A minibinder for an archaeal Mrr domain protein

The target is a protein from Nitrososphaerota that contains a type IV restriction endonuclease Mrr domain. The sequence used here may represent just one domain.

Target: MDSSISIPDEHKGLVRKLMEHFESMGLIVTCACSGYVDCEKVKIFEPDVRARDVNQELDYIGEAKTCGNINNQYTKQQFQEFANKVMTSGKSIGKDVPFYIIISKGCESELHQVLIELGLENRKNIHII

The binder has 63 residues and starts as: NYTPEEKQRIMAKIAVAVLRKLGFNPELIDRSSFKKVLKKVKEAVKKNGLKSVEEEYKEALAQ

Predicted structure:
């Protein structure tokens, strides 16, 4: 079609919104896949965005998914990896790294089902925007 | 005397140091591995006191 937006462009738009969300929280975005320094991998997965609360010395991980990319094995492995990280230094040592997920509108139920399947539905460090 | 928050941070530092000695040295550590080690650290602190456990890991904590 052509609303003229391809899937990569939709993903880039979600990443931009995620960066803006982190900035609105007072965080410093340290890397992003759509225009900044590329993020270092967490195991084998590159987060779409990372940010940092400088005062608490707490890292944040963010990931953007279009609807067609939520329910697949790669995404499930990614979510398990990003949702289960713990700080190793600073004032926040030992705390869960907050993990933020942004998705295209209309697929919230599919995301919820994936998180249930992964056993992540009640994790306090996971935030859906 | 340590506040509860200071005590928790010290125990987290010990748990991270144990994982690093076992060869897990990523910037971020897997939650389930951390929780397993932290549980053992908490048990040791209950048995022997925080100061004793802190002294045992003195060199690792200085890094």
């Amino acid at each position: 079609m052509d609303s003229s937006i391809s899937i990569p462009d939709e993903h880039k738009g979600l990443v931009r919104k995620l960066m803006e969300h982190f900035e609105s929280m007072g965080l410093i975005v340290t890397c992003a896949c759509s225009g900044y320094v590329d993020c270092e991998k967490v195991k084998i997965f590159e987060p779409d965005v990372r940010a940092r609360d400088v005062n608490q010395e707490l890292d944040y991980i963010g990931e953007a998914k279009t609807c067609g990319n939520i329910n697949n094995q790669y995404t499930k492995q990614q979510f398990q990896e990003f949702a289960n990280k713990v700080m190793t230094s600073g004032k926040s040592i030992g705390k869960d790294v907050p993990f933020y997920i942004i998705i295209s509108k209309g697929c919230e139920s599919e995301l919820h089902q994936v998180l249930i399947e992964l056993g992540l539905e009640n994790r306090k460090n996971i935030h859906i925007i | 005397n340590y506040t509860p928050e200071e005590k928790q941070r010290i125990m987290a530092k010990i748990a991270v140091a144990v994982l690093r000695k076992l060869g897990f040295n990523p910037e971020l550590i897997d939650r389930s591995s951390f929780k397993k080690v932290l549980k053992k650290v908490k048990e040791a602190v209950k048995k022997n006191g925080l100061k004793s456990v802190e002294e045992e890991y003195k060199e690792a904590l200085a890094q």

The site consists mostly of target loop residues from Asn84 to Val97, together with Arg123 and the strand residues Arg50 and Asp59. The binder faces it with its first helix, a connecting loop and the start of its second helix. All structures and binding changes described here are computed predictions, not observations. Each round alters the running best, initially the starting design, and is compared with it.

Round 1 makes the replacements Arg9Glu/Arg31Glu, and predicted binding is greatly reduced. In the starting design, Arg9 in the first helix hydrogen bonds to the backbone of target Lys91 and touches Ile93. Arg31 in the second helix forms a salt bridge with target Asp96, shares a backbone hydrogen bond with Asn84, and lies against Val86 and the like-charged Arg123. The variant cannot be placed reliably on the target, and either charge reversal could be responsible.

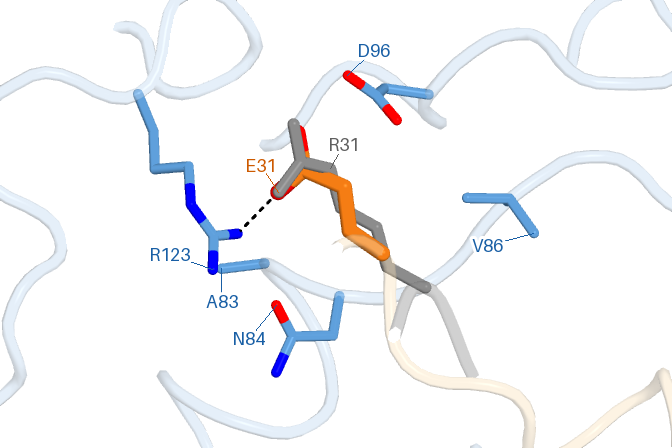
Arg31Glu near target Asn84, Val86, Asp96 and Arg123, with the old side chain gray, the new one orange and target residues blue. Here and below, any dashes link polar atoms that lie close in one sampled model; the text counts only contacts that most of the models share.

Round 2 tries Arg31Val, which is predicted to be very harmful. No dependable binding arrangement emerges. Valine is short, branched and uncharged, so it probably can neither reach across target Asn84 and Val86 as arginine does nor pair with Asp96.

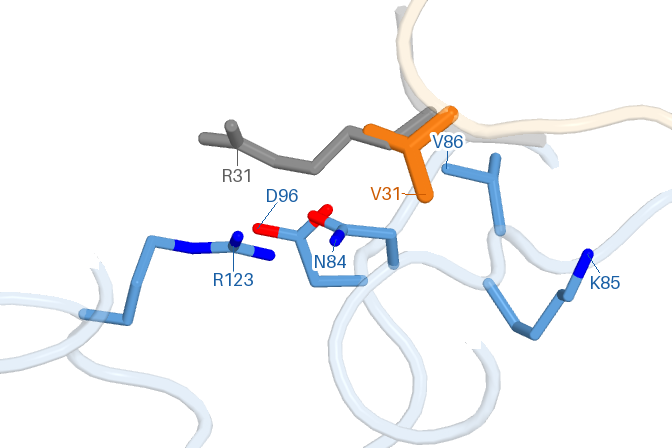
Arg31Val laid onto the earlier pose, with target Asn84, Val86, Asp96 and Arg123.

With Val16Arg/Leu28Arg in round 3, predicted binding is sharply reduced. Val16 in the first helix rests against target Thr88 and Ile93, and Leu28 in the loop against Lys85 and Met87. Two long cations may be poor substitutes for these nonpolar contacts, but the variant's position is uncertain and their effects cannot be separated.

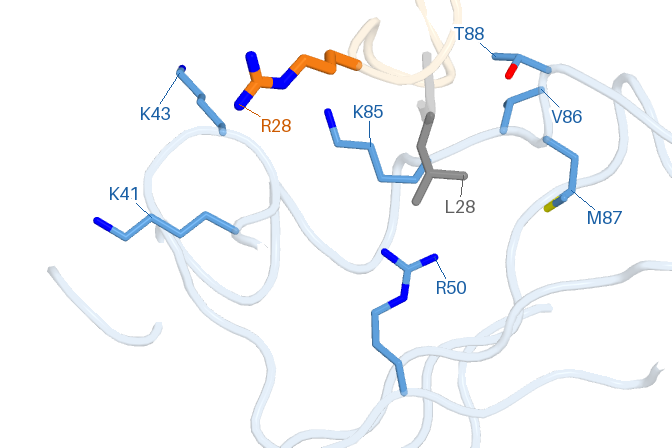
Leu28Arg laid onto the earlier pose, among target Lys41, Lys43, Arg50, Lys85 and Met87.

Round 4 introduces Gln8Asn/Glu43Lys, and predicted binding is improved, making this the running best. Neither position, in the first and second helix respectively, touches the target consistently before or after. Binder Arg9 gains a contact with target Lys91, but the contacts do not explain how the benefit arises or which replacement supplies it.

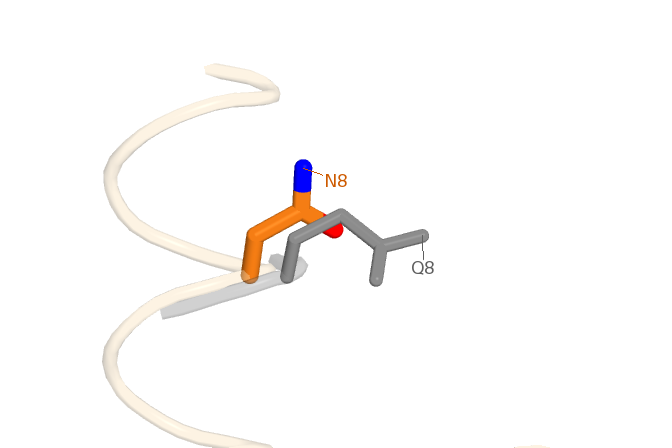
Gln8Asn, with no target residue close enough to be drawn.

Round 5 tests Arg31Lys, and this is predicted to be strongly harmful. The binder no longer settles into a credible position, although the positive charge is preserved. Arginine's flat guanidinium group reaches farther and offers more hydrogen bonds than lysine's amine, which may be what the pairing with target Asp96 requires.

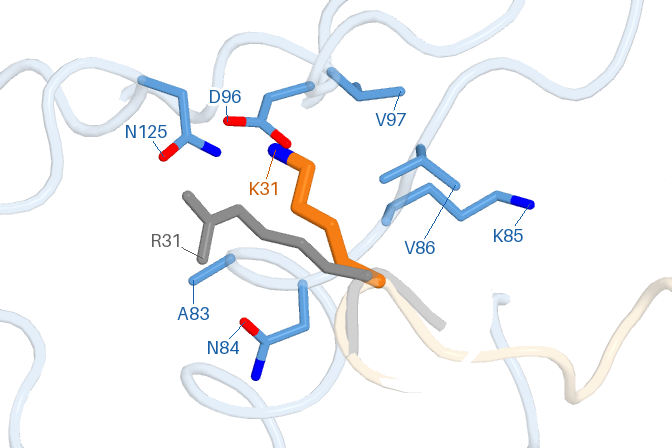
Arg31Lys laid onto the earlier pose, near target Asn84, Val86 and Asp96.

Phe34Glu follows in round 6, with predicted binding much reduced. The ring of Phe34, in the second helix, covers target Val86 and Gly94, a surface that offers no charged partner. The variant has no reliable placement, plausibly because glutamate gives up that broad contact and is costly to withdraw from water.

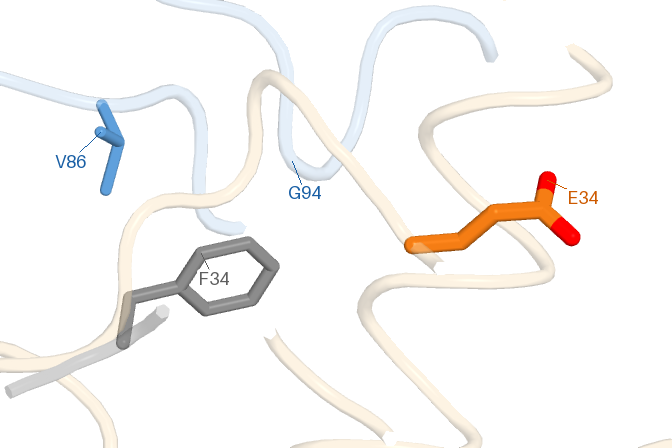
Phe34Glu laid onto the earlier pose, beside target Val86 and Gly94.

In round 7, Lys13Arg leaves predicted binding essentially unchanged, and it is not adopted. Both side chains lie against target Ile93 from the first helix. The contact probably relies on the hydrocarbon stem they share more than on the charged tip.

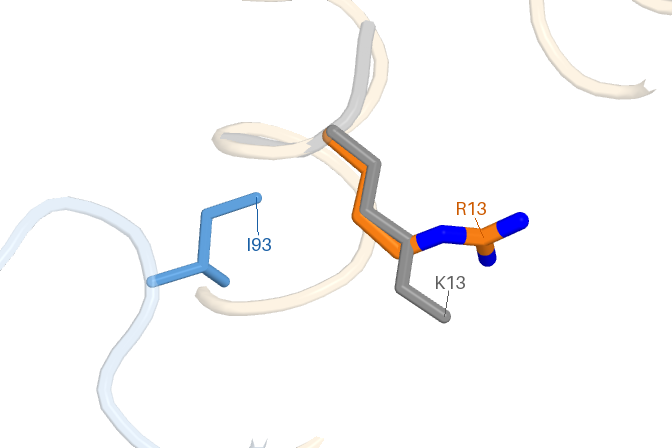
Lys13Arg beside target Ile93.

Round 8 combines Met11Lys/Arg31Lys and is predicted to be very harmful. Met11, in the first helix, has no lasting contact with the target to lose, whereas Arg31 holds the salt bridge to target Asp96. The complex is again poorly defined. Lys31 alone has the same effect, so little can be learned about Lys11.

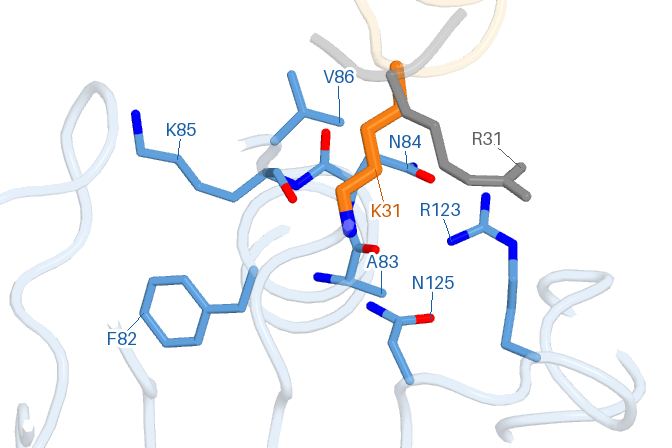
Arg31Lys from the paired replacement, laid onto the earlier pose near target Asn84, Val86 and Arg123.

The replacement in round 9, Arg9Ile, is predicted to be harmless, though without benefit, and the running best stands. Isoleucine only grazes target Lys91 and Ile93, where arginine makes fuller contact. Binder Glu27 also loses a salt bridge to target Lys85, and Leu28 a contact with target Lys43. These contacts appear dispensable, which suggests that position 31 is the likelier source of the loss in round 1.

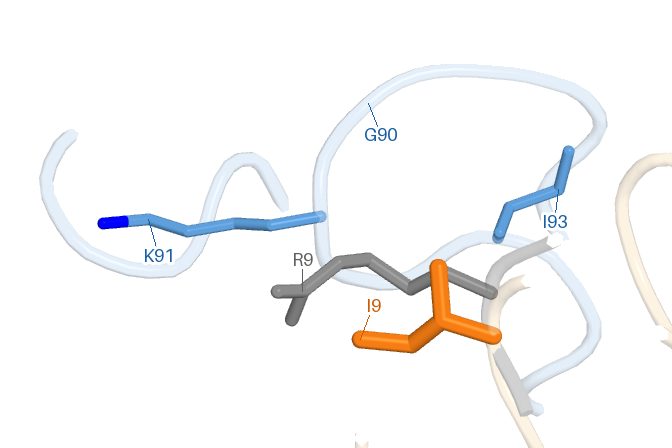
Arg9Ile near target Gly90, Lys91 and Ile93.

Round 10 pairs Lys13Tyr/Arg31Ile, and predicted binding is severely reduced. Lys13 had touched target Ile93 and Arg31 had bridged to Asp96, but the variant's contacts cannot be assigned with confidence. Isoleucine shares valine's branching and lack of charge, so it may account for the loss, although tyrosine is not tested separately.

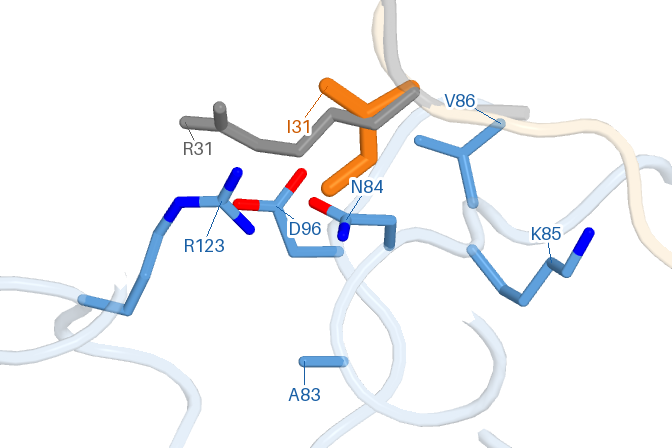
Arg31Ile near target Asn84, Val86, Asp96 and Arg123.

Round 11 brings Pro26Asp, which is predicted to be helpful and joins Asn8 and Lys43 in the running best. Proline in the binder loop only brushes target Thr88, while aspartate rests against it and forms a hydrogen bond. Next door, binder Glu27 loses its salt bridge and backbone hydrogen bond to target Lys85, but also leaves the like-charged Glu40. The new bond and the relieved repulsion may both contribute.

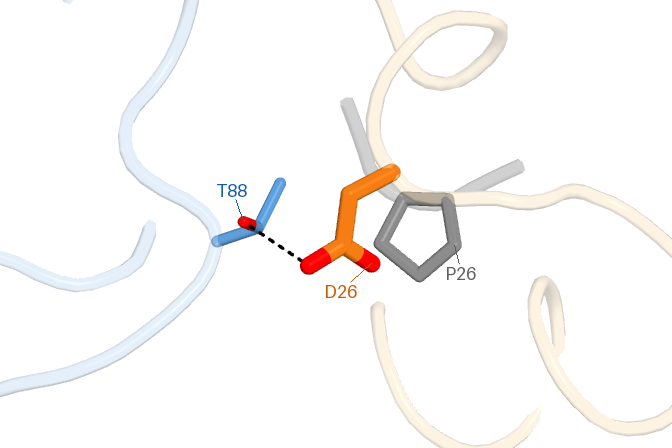
Pro26Asp beside target Thr88.

For Val16Glu, in round 12, predicted binding is greatly reduced. Glutamate keeps valine's contacts with target Thr88 and Ile93 and adds Ser89. Binder Leu19, Asp26 and Glu27 gain interactions with Thr88, while Lys13 loses touch with Ile93. Added contacts need not mean a better interface: the likely cost here is a partly buried carboxylate with no positive partner.

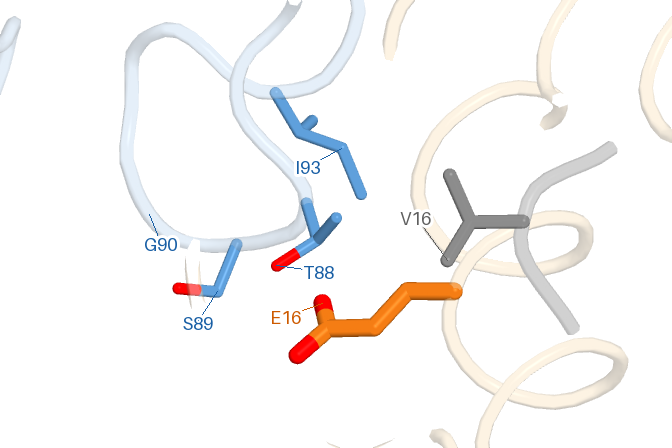
Val16Glu among target Thr88, Ser89, Gly90 and Ile93.

Round 13 applies Ala12Lys/Arg31Ala, a pair predicted to be highly harmful. The binder adopts a different pose. Position 12 in the first helix moves from target Ile93 to Val86 and Thr88, and Ala31 makes only glancing contact with Thr88, without the Asp96 salt bridge. Either the added bulk at 12 or the truncation at 31 could drive the shift.

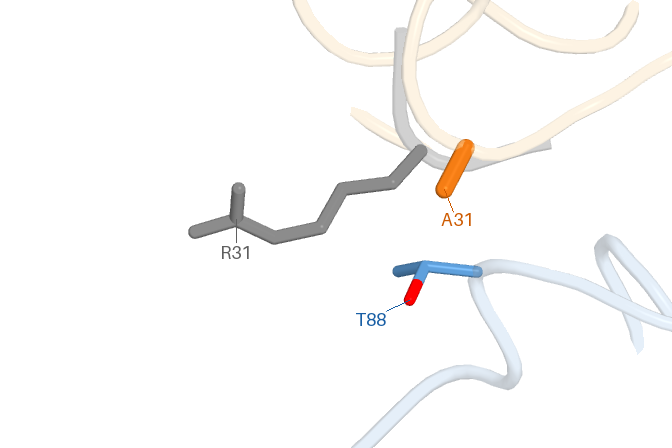
Arg31Ala near target Thr88, with the old binder laid onto the new pose.

Round 14 examines Arg20Asn/Arg31Glu, and predicted binding is again much reduced. Arg20 in the first helix hydrogen bonds to the backbone of target Thr88, whereas the shorter asparagine makes no persistent contact. Glu31 keeps the backbone bond to target Asn84 and the contact with Val86, but now pairs with Arg123 and sits near the like-charged Asp96. Binder Asp30 gains a salt bridge to target Lys85 while approaching the acidic Glu81. The new salt bridges apparently do not compensate, though neither replacement can be singled out.

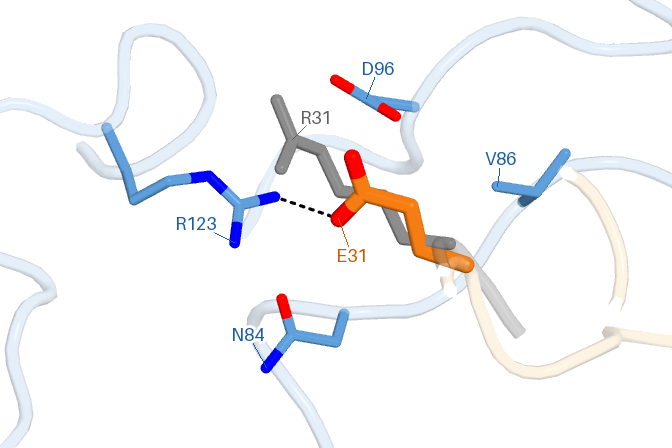
Arg31Glu with target Asn84, Val86, Asp96 and Arg123.

Asp30Leu, the replacement in round 15, is predicted to be very harmful. This loop aspartate only skims target Asn84 and Val86, so its contacts do not explain why the variant lacks a well-defined pose. Aspartate just before a helix often caps it, and losing such a cap might displace the adjacent Arg31.

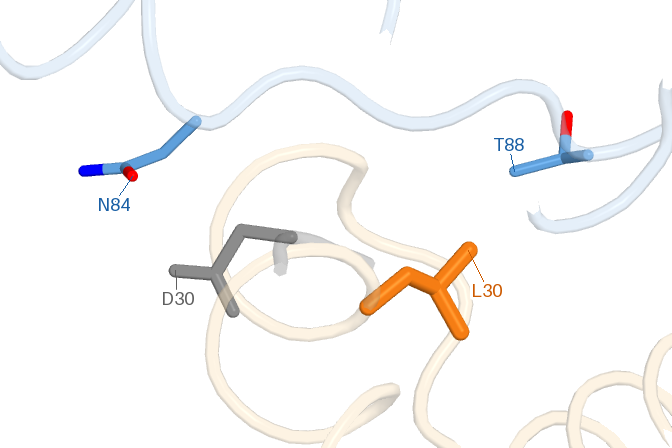
Asp30Leu laid onto the earlier pose, near target Asn84 and Thr88.

Round 16 substitutes Arg31Gln, and predicted binding is heavily reduced. The binder takes up another pose, in which glutamine hydrogen bonds to the backbone of target Thr88 and touches Ser89, leaving arginine's partners Asn84, Val86 and Asp96. A neutral amide seems insufficient to hold the original arrangement.

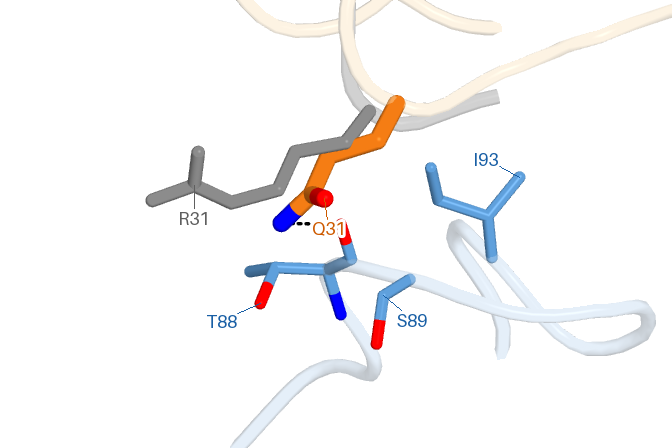
Arg31Gln near target Thr88, Ser89 and Ile93, with the old binder laid onto the new pose.

In round 17, Phe24Glu is predicted to be helpful, and it is carried into the running best. Neither residue at this loop position keeps contact with the target, so the interface offers no direct explanation. An effect on the loop's shape or the binder's overall charge is possible.

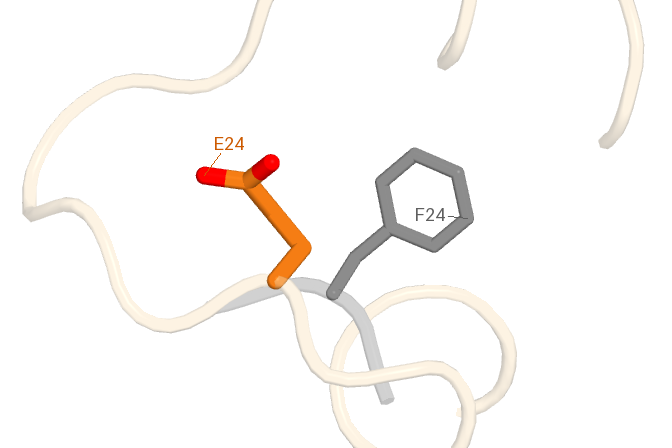
Phe24Glu, with no target residue near enough to be drawn.

Round 18 tries Val16Asn, and predicted binding is reduced, though less severely than with glutamate. Asparagine is close to valine in size but makes only slight contact with target Thr88 and Ile93. Together, the variants suggest that this spot prefers a compact nonpolar group and tolerates a neutral polar one better than a charge.

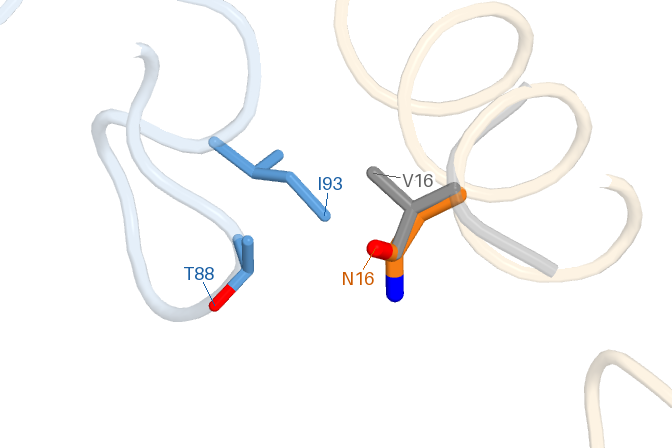
Val16Asn beside target Thr88 and Ile93.

Round 19 makes Ile29Asp, which is predicted to be strongly harmful. Ile29 in the loop forms a backbone-to-backbone hydrogen bond with target Val86 and leans on Thr88. The variant cannot be positioned with confidence. Aspartate has the same backbone groups, so the loss probably stems from removing the nonpolar side chain that supports and shelters that bond.

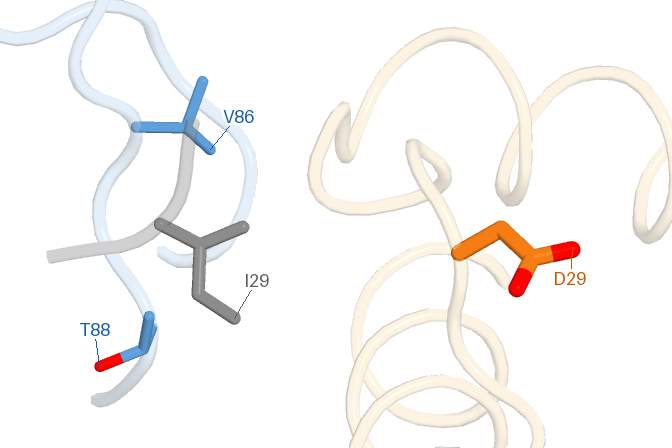
Ile29Asp laid onto the earlier pose, beside target Val86 and Thr88.

The best design overall is that of round 17, carrying Gln8Asn/Phe24Glu/Pro26Asp/Glu43Lys. Its predicted binding is greatly improved over the start, and its interface is modelled with confidence. Asp26's hydrogen bond to target Thr88 is not among its regular contacts, so that explanation remains tentative.

Its sequence is: NYTPEEKNRIMAKIAVAVLRKLGENDELIDRSSFKKVLKKVKKAVKKNGLKSVEEEYKEALAQ

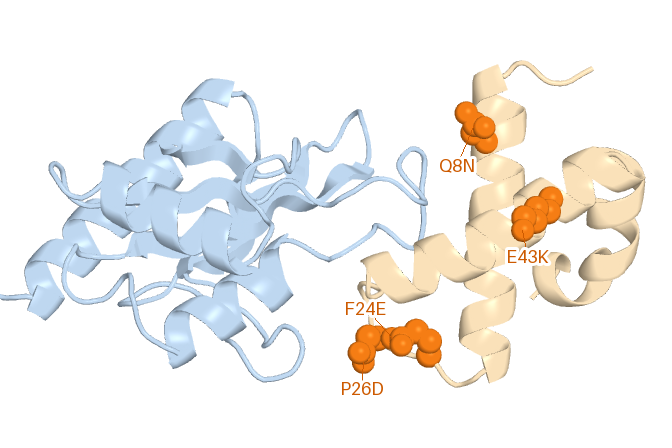
The whole final complex, with the target pale blue, the binder pale orange and side chains that differ from the start as orange spheres.

For this target, the predictions favor above all an arginine at binder position 31, paired with target Asp96 and lying across Asn84 and Val86. Valine, lysine and glutamine each fare far worse there, as does every paired replacement that removes it. They also favor nonpolar side chains along the target loop: Val16 against Thr88 and Ile93, Ile29 against Thr88, and Phe34 over Val86 and Gly94. Acidic residues are to be avoided at all three, and Asp30 is best kept despite its slight contact. Ala12, Arg20 and Leu28 are sensible to retain, although they are changed only in pairs.

There is more freedom at the edge near target Ile93, where binder position 9 accepts isoleucine and position 13 accepts arginine. The predicted gains come from aspartate at 26, glutamate at 24 and the Asn8/Lys43 pair, so the favored approach is to preserve the central contacts and vary the positions around and beyond them.